The target was the ribonuclease P protein component from Parcubacteria group bacterium ADurb.Bin016.

Target sequence: MLKKQYHLTKKKDFNRLFKAAETKYYGKLIGVRVVTNGLNYNRFGFIVSRRYCRLATERNLIKRRLASIVKENLCKMVKGYDIVIVVIAPYSLLKFDDLQQELIKAWKKLKLIV

Starting nanobody, numbered sequentially along the chain: QVQLQESGGGLVQAGGSLRLSCAASGGTENLYIFAWFRQAPGKAREFAAGILTVFNITDYEDSVKGRFTISRDNAKNTMYLQMNSLKPEDTAVYYCAAGDYSGSDDYSRRDDYDYWGKGTQVTVSS

Co-folded model of the target and the binder:
């Protein structure tokens, strides 16, 4: 689905983004944080906690939905950023179309999509 | 060095409340997950509550859910555990723990926490 090179997976990369914390969006379903990375492509981290999605299968499903939305928009995004997307609503509210709508809104507000 | 200091433990009647504090010092700027673990006599140290501070995301063990609240103050260096409706089975030494974000969705994992306090005793009498 989304290729491995576009994933933020290492502990140090998450911590660097958390420390920098320069650009933020918080909506009803998701939060987004962004920091420059010095690469010629974007990397994405997905945080889906047990608080909001109790079952591991639920958390994996939501991560796959978010990754799919990212893949669909990757070519039109501004490059050079590490981006963390965090879920802040219960599983029952995390429908694909609603996530897509809010993510696109977030990226426009953060100037990551024109 | 990172140091964690718990306070606020003590003796309380069943049904009562206590607020535990965990003051963090010494290079705390990279600490993004905090947790309270507890160890009852003769038992293993077990997760009670955790927080990913960057997003204010909390999680709780089922036995304390709805009674305990983990939080941070505006100064960013102190974590709290508000404990309400206390029961004798809540009697334990409570440990504050802190670490970097591990990438895990599960905050209950002891191995994800690099720094630990010495603990504070909570005793709930019937």
């Amino acid at each position: 689905m989304l290729k491995k090179q576009y994933h933020l997976t290492k502990k140090k990369d998450f911590n660097r983004l958390f420390k920098a914390a320069e650009t933020k969006y918080y909506g009803k379903l998701i939060g987004v944080r962004v920091v420059t990375n010095g690469l010629n492509y974007n990397r994405f981290g997905f945080i889906v906690s047990r608080r909001y999605c109790r079952l591991a299968t639920e958390r994996n499903l939501i991560k796959r939905r978010l990754a799919s939305i990212v893949k669909e928009n990757l070519c039109k995004m501004v490059k050079g950023y590490d981006i963390v997307i965090v879920v802040i609503a219960p599983y029952s509210l995390l429908k694909f179309d609603d996530l897509q709508q809010e993510l696109i809104k977030a990226w426009k507000k953060l100037k990551l999509i024109v | 060095q990172v140091q964690l200091q718990e306070s606020g433990g003590g003796l309380v009647q069943a049904g009562g409340s206590l607020r535990l504090s965990c003051a963090a010092s010494g290079g705390t700027e990279n600490l993004y997950i905090f947790a309270w673990f507890r160890q009852a006599p003769g038992k293993a140290r077990e997760f009670a509550a955790g927080i990913l501070t960057v997003f204010n995301i909390t999680d709780y063990e089922d036995s304390v859910k709805g009674r305990f609240t983990i939080s941070r103050d505006n100064a960013k260096n102190t974590m709290y555990l508000q404990m309400n409706s206390l029961k004798p089975e809540d009697t334990a030494v409570y440990y504050c723990a802190a670490g970097d974000y591990s990438g895990s969705d599960d905050y209950s994992r002891r191995d994800d926490y690099d720094y630990w306090g010495k603990g504070t005793q909570v005793t709930v009498s019937s």

All structures and effects described here were computed, and none was confirmed by experiment.

Step 1 made the substitution T58→K in CDR2 of the binder, where the threonine only grazed target R51. Predicted binding was unchanged. The lysine formed a backbone hydrogen bond to R51, while binder D100 lost its hydrogen bond to target N15, so the two changes may have cancelled. The starting design remained the parent sequence, the best so far and the basis for the next step.

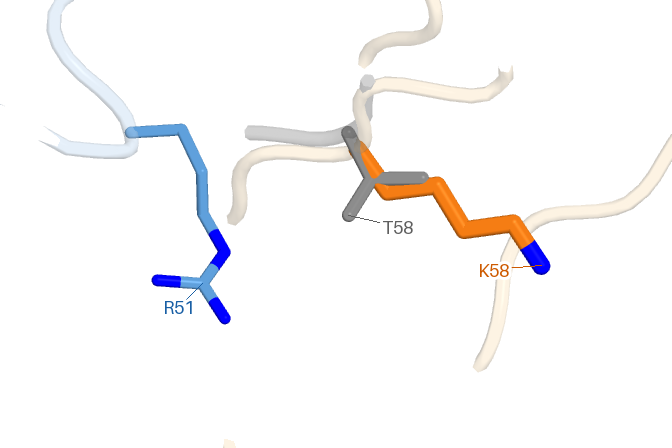
T58→K beside target R51, with the old side chain in gray, the new one in orange and target residues in blue. Dashes in these pictures mark polar contacts in a single prediction; the text counts only contacts that most of the models share.

Step 2 tried F55→M in CDR2. The phenylalanine lay against a largely hydrophobic patch formed by target F18, Y26, R33, I47, V84 and V86. The predicted effect was negative, and the variant could not be placed on the target with confidence. Methionine is also hydrophobic, but a flexible chain probably cannot fill this patch as a flat, rigid ring does. F55 was kept.

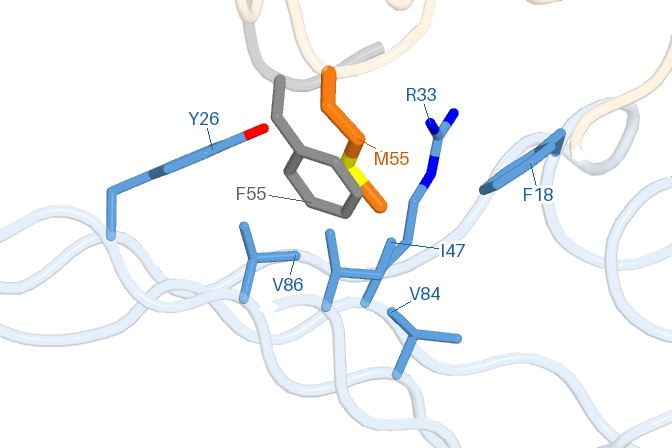
F55→M with target F18, Y26, R33, I47, V84 and V86.

In step 3, D100→K reversed the charge of a CDR3 residue that packed against target K11 and N15 and hydrogen-bonded to N15. The variant came out ahead in the prediction and became the parent sequence. The lysine kept the packing without the hydrogen bond. These contacts do not explain the gain, especially with a positive charge now beside K11, although a longer side chain may suit this spot.

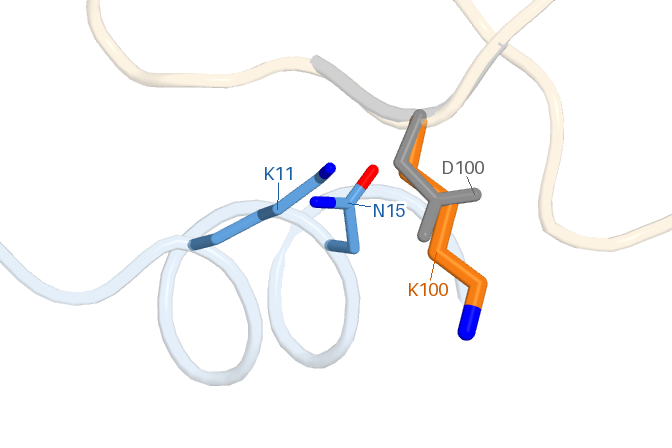
D100→K with target K11 and N15.

Step 4 introduced I57→F in CDR2, where the isoleucine rested on target R51. The prediction came out about level, and the substitution was dropped. The ring reached target I47, S49, Y52 and V86, and binder S102 picked up target K11. However, binder L52 lost target I47 and binder F55 lost target V84, suggesting that the larger residue won its contacts at its neighbours' expense.

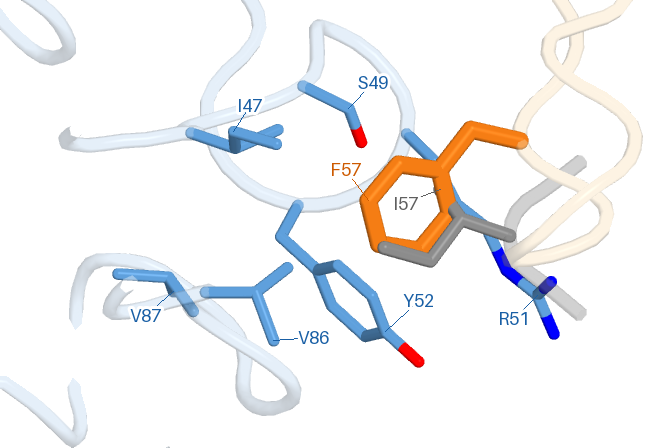
I57→F with target I47, S49, R51, Y52, V86 and V87.

Step 5 made K100→E, replacing the CDR3 lysine that lay against target K11 and N15. Predicted binding was improved, and E100 entered the parent sequence. The glutamate restored a hydrogen bond to N15. Binder N30 in CDR1 also gained packing on target N15 and a hydrogen bond to target K19, and binder S102 met K11, although binder Y101 lost a backbone hydrogen bond to N15. Glutamate plausibly combined more reach than aspartate with a charge suited to this lysine-rich helix.

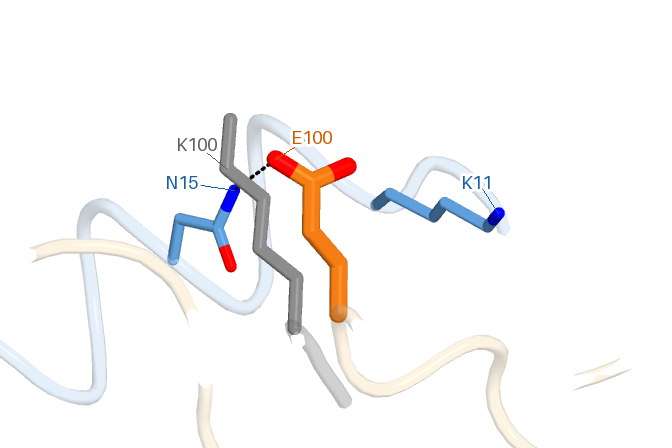
K100→E with target K11 and N15.

In step 6, S102→N altered a CDR3 serine that packed on target K11. The predicted effect was neutral, so the parent sequence stayed as it was. Asparagine made the same contact, and either small polar residue seemed acceptable beside the lysine.

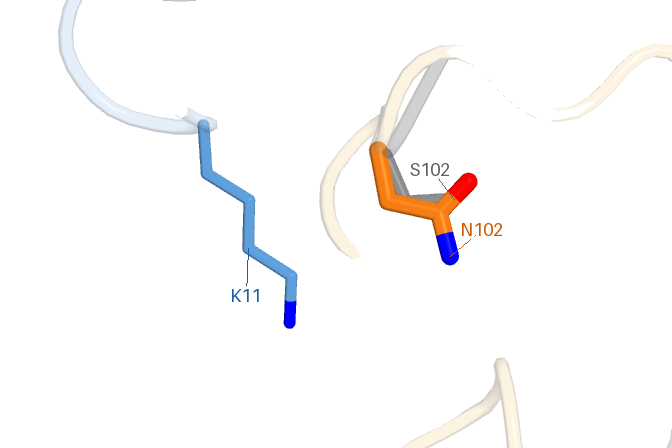
S102→N beside target K11.

Step 7 tested V54→L in CDR2. The valine packed on target F18 and hydrogen-bonded through its backbone to target R33. The substitution was predicted to impair binding severely and was discarded. Leucine touched both F18 and R33, but the hydrogen bond was gone. Its extra length may have pushed the loop out of position, right next to binder F55.

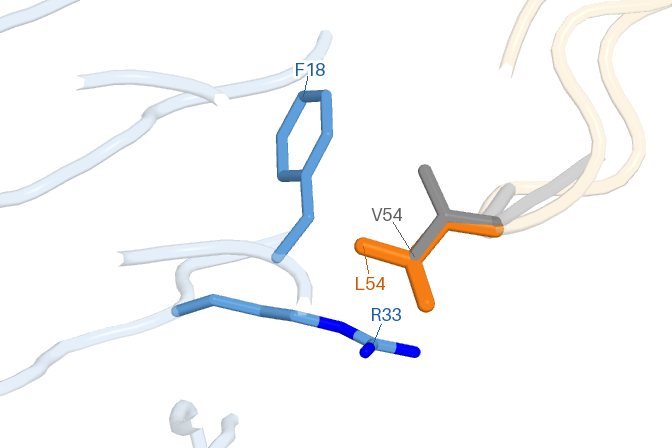
V54→L with target F18 and R33.

Step 8 made D59→Q in CDR2, where the aspartate packed on target R50 and formed salt bridges with target R50 and R54. Predicted binding was essentially unchanged, and D59 was retained. The glutamine only brushed R50, and binder S102 lost its contact with target K11. The salt bridges apparently contributed little, perhaps because water competes well for exposed charges.

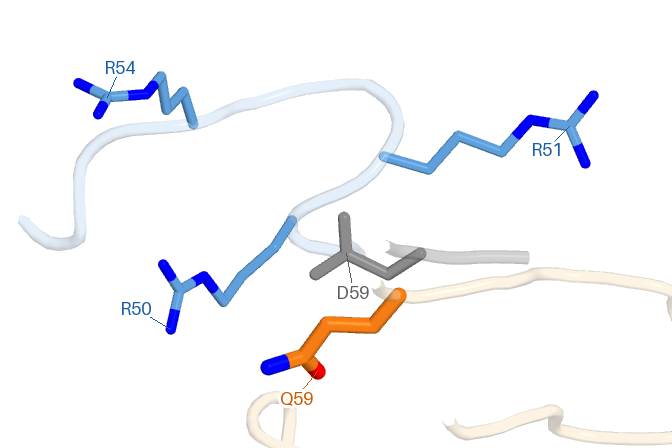
D59→Q with target R50, R51 and R54.

Step 9 tried S102→I, again at the CDR3 serine lying against target K11. This variant came out far behind in the prediction, with no reliable bound arrangement, and was not kept. Since asparagine had been tolerated, the likely difficulty was a branched, hydrophobic side chain that crowded a polar site or distorted the loop.

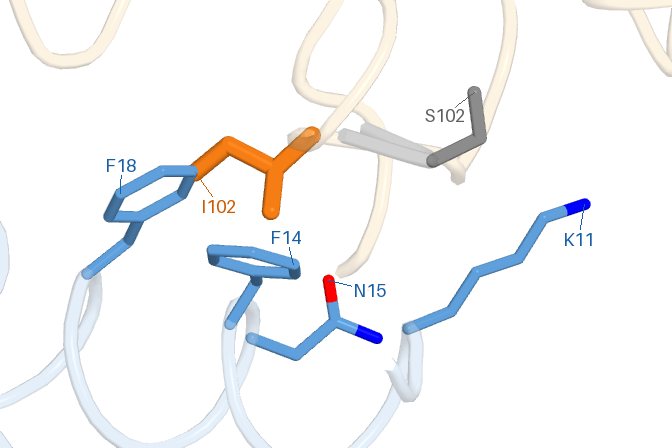
S102→I laid onto the parent sequence's pose, with target K11, F14, N15 and F18.

In step 10, F55→N replaced the CDR2 ring that sat among target F18, Y26, R33, I47, V84 and V86. The predicted effect was strongly negative, and the parent sequence stood. No trustworthy placement emerged. A short polar amide would probably leave the hydrophobic patch uncovered and find few hydrogen-bond partners there.

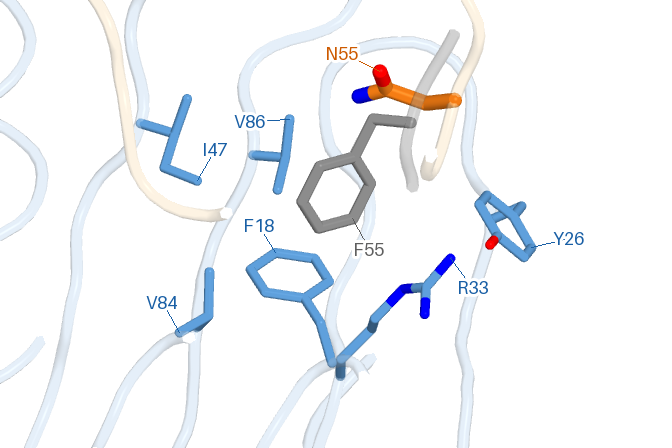
F55→N with target F18, Y26, R33, I47, V84 and V86.

Step 11 combined Y101→F, S102→N and Y107→W in CDR3. Y101 packed on target F14, F18 and I47, S102 lay against target K11, and Y107 scarcely reached target S49. Together the substitutions were predicted to improve binding, and all were carried into the parent sequence. F101 and N102 kept their predecessors' contacts, and W107 packed on S49. Binder D105 gained hydrogen bonds to the backbone of target V48 and R50 but lost its salt bridge with target R59. In CDR2, I57 gained target Y52 and N56 lost a backbone hydrogen bond to target R51. CDR3 may have settled more closely against the target loop, though no single substitution could be credited, and S102→N alone had been neutral.

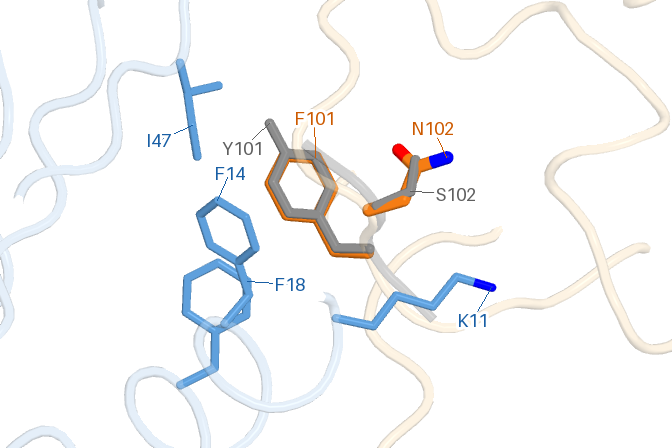
Y101→F and S102→N with target K11, F14, F18 and I47.

Step 12 made F101→V, D106→L and S108→G in CDR3. F101 packed on target F14, F18 and I47, D106 packed on and formed a salt bridge with target R50, and S108 hydrogen-bonded to the same arginine. Predicted binding was greatly reduced, and none was adopted. V101 no longer reached I47, L106 shifted to target I47 and S49, and G108 hardly met R50. CDR2 also rearranged, with L52 and F55 losing I47 and V54 losing its hydrogen bond to target R33. The missing ring, the missing polar partners of R50, or both could have been responsible.

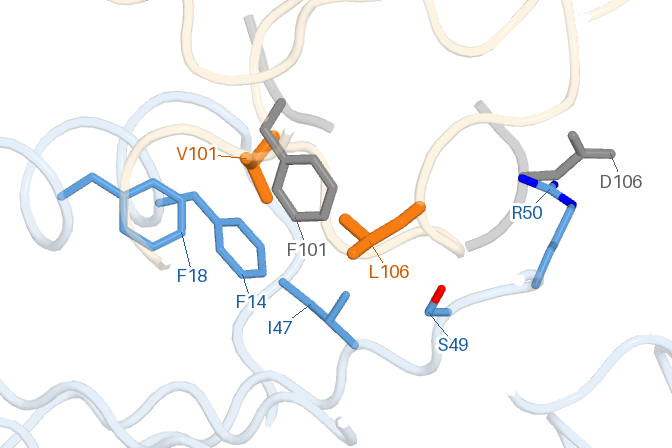
F101→V and D106→L with target F14, F18, I47, S49 and R50.

In step 13, F55→Y added a hydroxyl to the CDR2 ring that contacted target F18, Y26, R33, I47, V84 and V86. The variant came out behind in the prediction and was set aside. The tyrosine hydrogen-bonded to the backbone of target Y25 and packed on target Y26, G31, V86 and I88, away from F18 and I47. Binder V54 lost its hold on target R33 and binder E100 its hydrogen bond to target N15, although binder D105 regained the salt bridge with target R59. Accommodating the hydroxyl seemed to draw the ring out of its original seat.

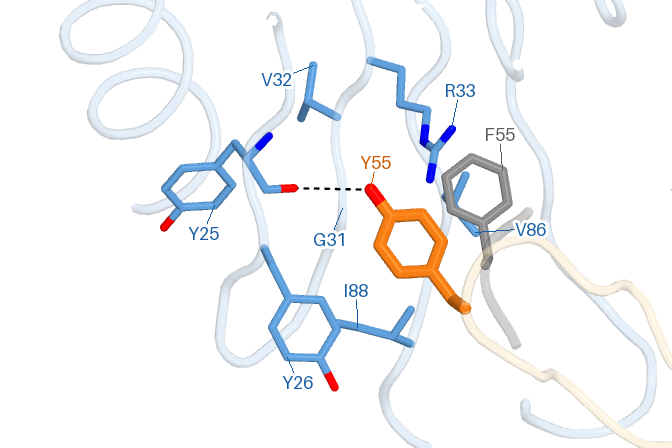
F55→Y with target Y25, Y26, G31, V32, R33, V86 and I88.

Step 14 brought together E100→T, F101→A and D105→E in CDR3. E100 packed on target K11 and hydrogen-bonded to target N15, and F101 lay on target F14, F18 and I47. D105 packed on target V48 and R59, hydrogen-bonded to the backbone of V48 and R50, and formed a salt bridge with target K63. The predicted effect was strongly negative, so the set was rejected. The complex could not be modelled with confidence. Removing the ring or lengthening the closely fitted aspartate were plausible causes, but neither could be separated from the change at position 100.

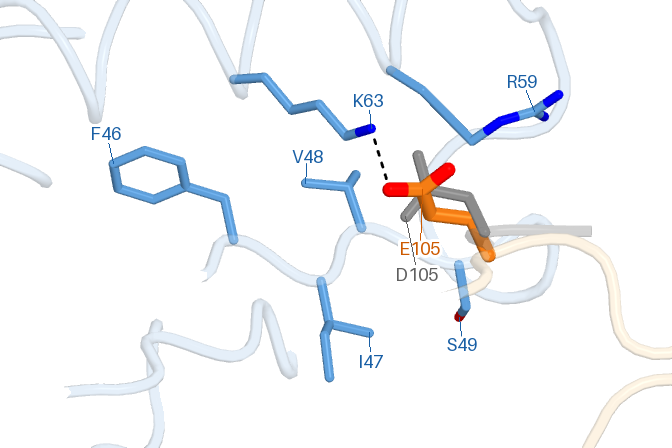
D105→E with target F46, I47, V48, S49, R59 and K63.

Step 15 tried D105→P at the CDR3 aspartate that bonded to the backbone of target V48 and R50, packed on V48 and R59, and paired with K63. Predicted binding was sharply reduced, and D105 stayed. Proline kept only the packing on target R59, and binder S108 lost its hydrogen bond to target R50. With neither a carboxylate nor a backbone NH, proline was probably unable to sustain this polar network.

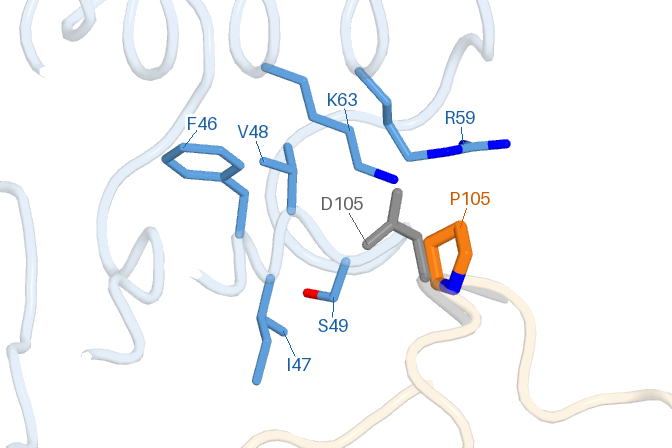
D105→P with target F46, I47, V48, S49, R59 and K63.

In step 16, F101→I replaced the CDR3 ring resting on target F14, F18 and I47. This was predicted to impair binding greatly, and the parent sequence was retained. Isoleucine packed on target F14, N15 and F18 and made a backbone hydrogen bond to N15, but it missed I47. Binder L52 also lost I47, and in CDR1, N30 let go of target N15 and K19 while Y32 gained contacts with F18 and K19. Hydrophobicity alone seemed insufficient, and an aromatic ring was probably needed to span from the target helix to the strand carrying I47.

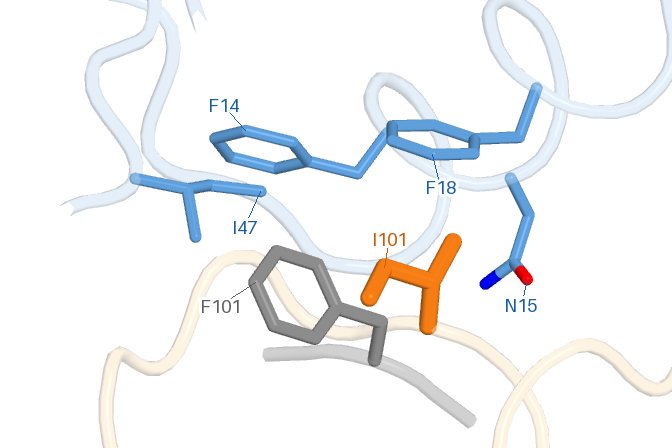
F101→I with target F14, N15, F18 and I47.

Step 17 made T53→S in CDR2 along with E100→D and N102→S in CDR3. T53 had no persistent target contact, E100 and N102 both packed on target K11, and E100 hydrogen-bonded to target N15. The variant fell far behind in the prediction and was not taken further. S53 still made no steady contact, and D100 and S102 kept much the same partners. However, binder N30 lost target N15 and K19, and binder D105 lost its hydrogen bond to target V48 while regaining the salt bridge with R59. The shorter acid at position 100 would fit the earlier steps as a cause, but T53 might also have supported the shape of CDR2.

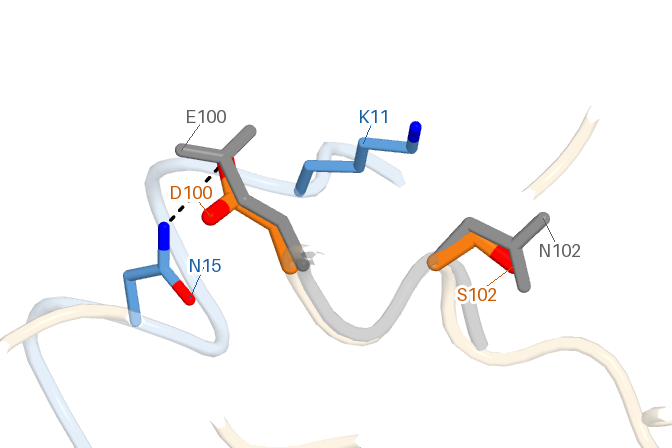
E100→D and N102→S with target K11 and N15.

Step 18 combined V54→T and F55→G in CDR2 with D106→F in CDR3. V54 packed on target F18 and R33 and made a backbone hydrogen bond to R33, F55 covered the adjoining hydrophobic patch, and D106 formed a salt bridge with target R50. Predicted binding was heavily reduced, and all were discarded. No dependable bound structure was obtained. Hydrophobic packing and a charge pair had been removed together, so the loss could not be assigned to one substitution.

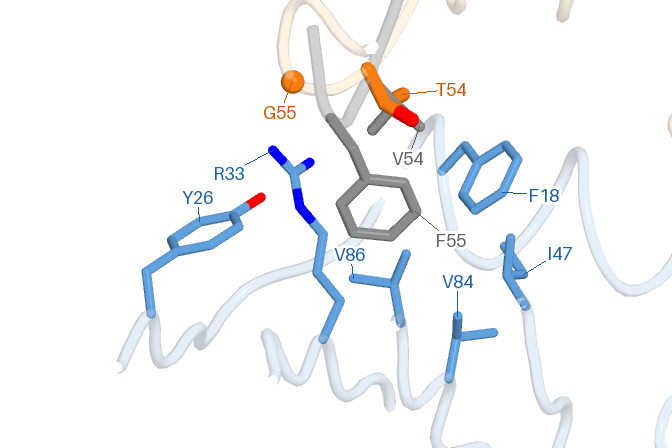
F55→G and V54→T laid onto the parent sequence's pose, with target F18, Y26, R33, I47, V84 and V86.

Step 19 tested F55→G alone, removing the side chain that lay on target F18, Y26, R33, I47, V84 and V86. The predicted effect was strongly negative, and F55 remained. Glycine made only glancing contact with R33. Binder V54 lost its hydrogen bond to R33 and binder I57 came away from target R51 and Y52, although binder D105 regained the salt bridge with target R59. The ring probably both filled the patch and held CDR2 in place, and its removal alone could have accounted for a drop like that of step 18.

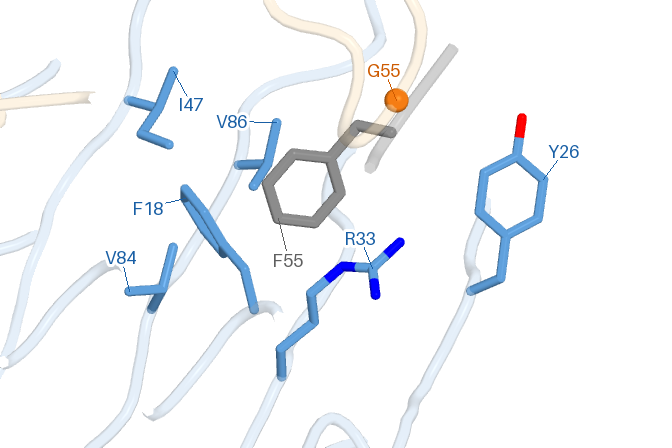
F55→G with target F18, Y26, R33, I47, V84 and V86.

The best design was the parent sequence established in step 11, which differed from the start by D100→E, Y101→F, S102→N and Y107→W. Its predicted binding was far better than that of the starting nanobody, and its interface was modelled with confidence.

Final sequence: QVQLQESGGGLVQAGGSLRLSCAASGGTENLYIFAWFRQAPGKAREFAAGILTVFNITDYEDSVKGRFTISRDNAKNTMYLQMNSLKPEDTAVYYCAAGEFNGSDDWSRRDDYDYWGKGTQVTVSS

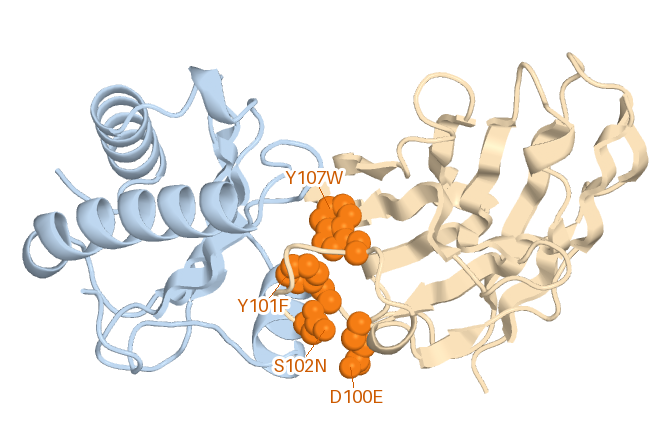
The final complex, with the target in pale blue, the binder in pale orange and the side chains that differ from the start as orange spheres.

Overall, the predictions favored two aromatic anchors on the hydrophobic surface around target F18 and I47. Binder position 55 called for phenylalanine, with methionine, tyrosine, asparagine and glycine all behind it. Position 101 called for a ring spanning target F14, F18 and I47, where isoleucine fell well short. Beside F55, the compact valine at position 54 was favored over leucine, which lost the backbone hydrogen bond to target R33.

Around these anchors, the predictions favored polar residues fitted to a basic surface: glutamate at binder position 100 near target K11 and N15, serine or asparagine at 102, and aspartate at 105 against the backbone of target V48 and R50 and the charge of K63. W107 on target S49, and D106 and S108 on target R50, belonged to the best design but were never tested singly. The substitutions tried at binder positions 57, 58 and 59 made little predicted difference, even when they added packing or removed salt bridges. The changes to avoid were loss of either ring, a longer side chain at 54, a branched hydrophobic residue at 102 and proline at 105.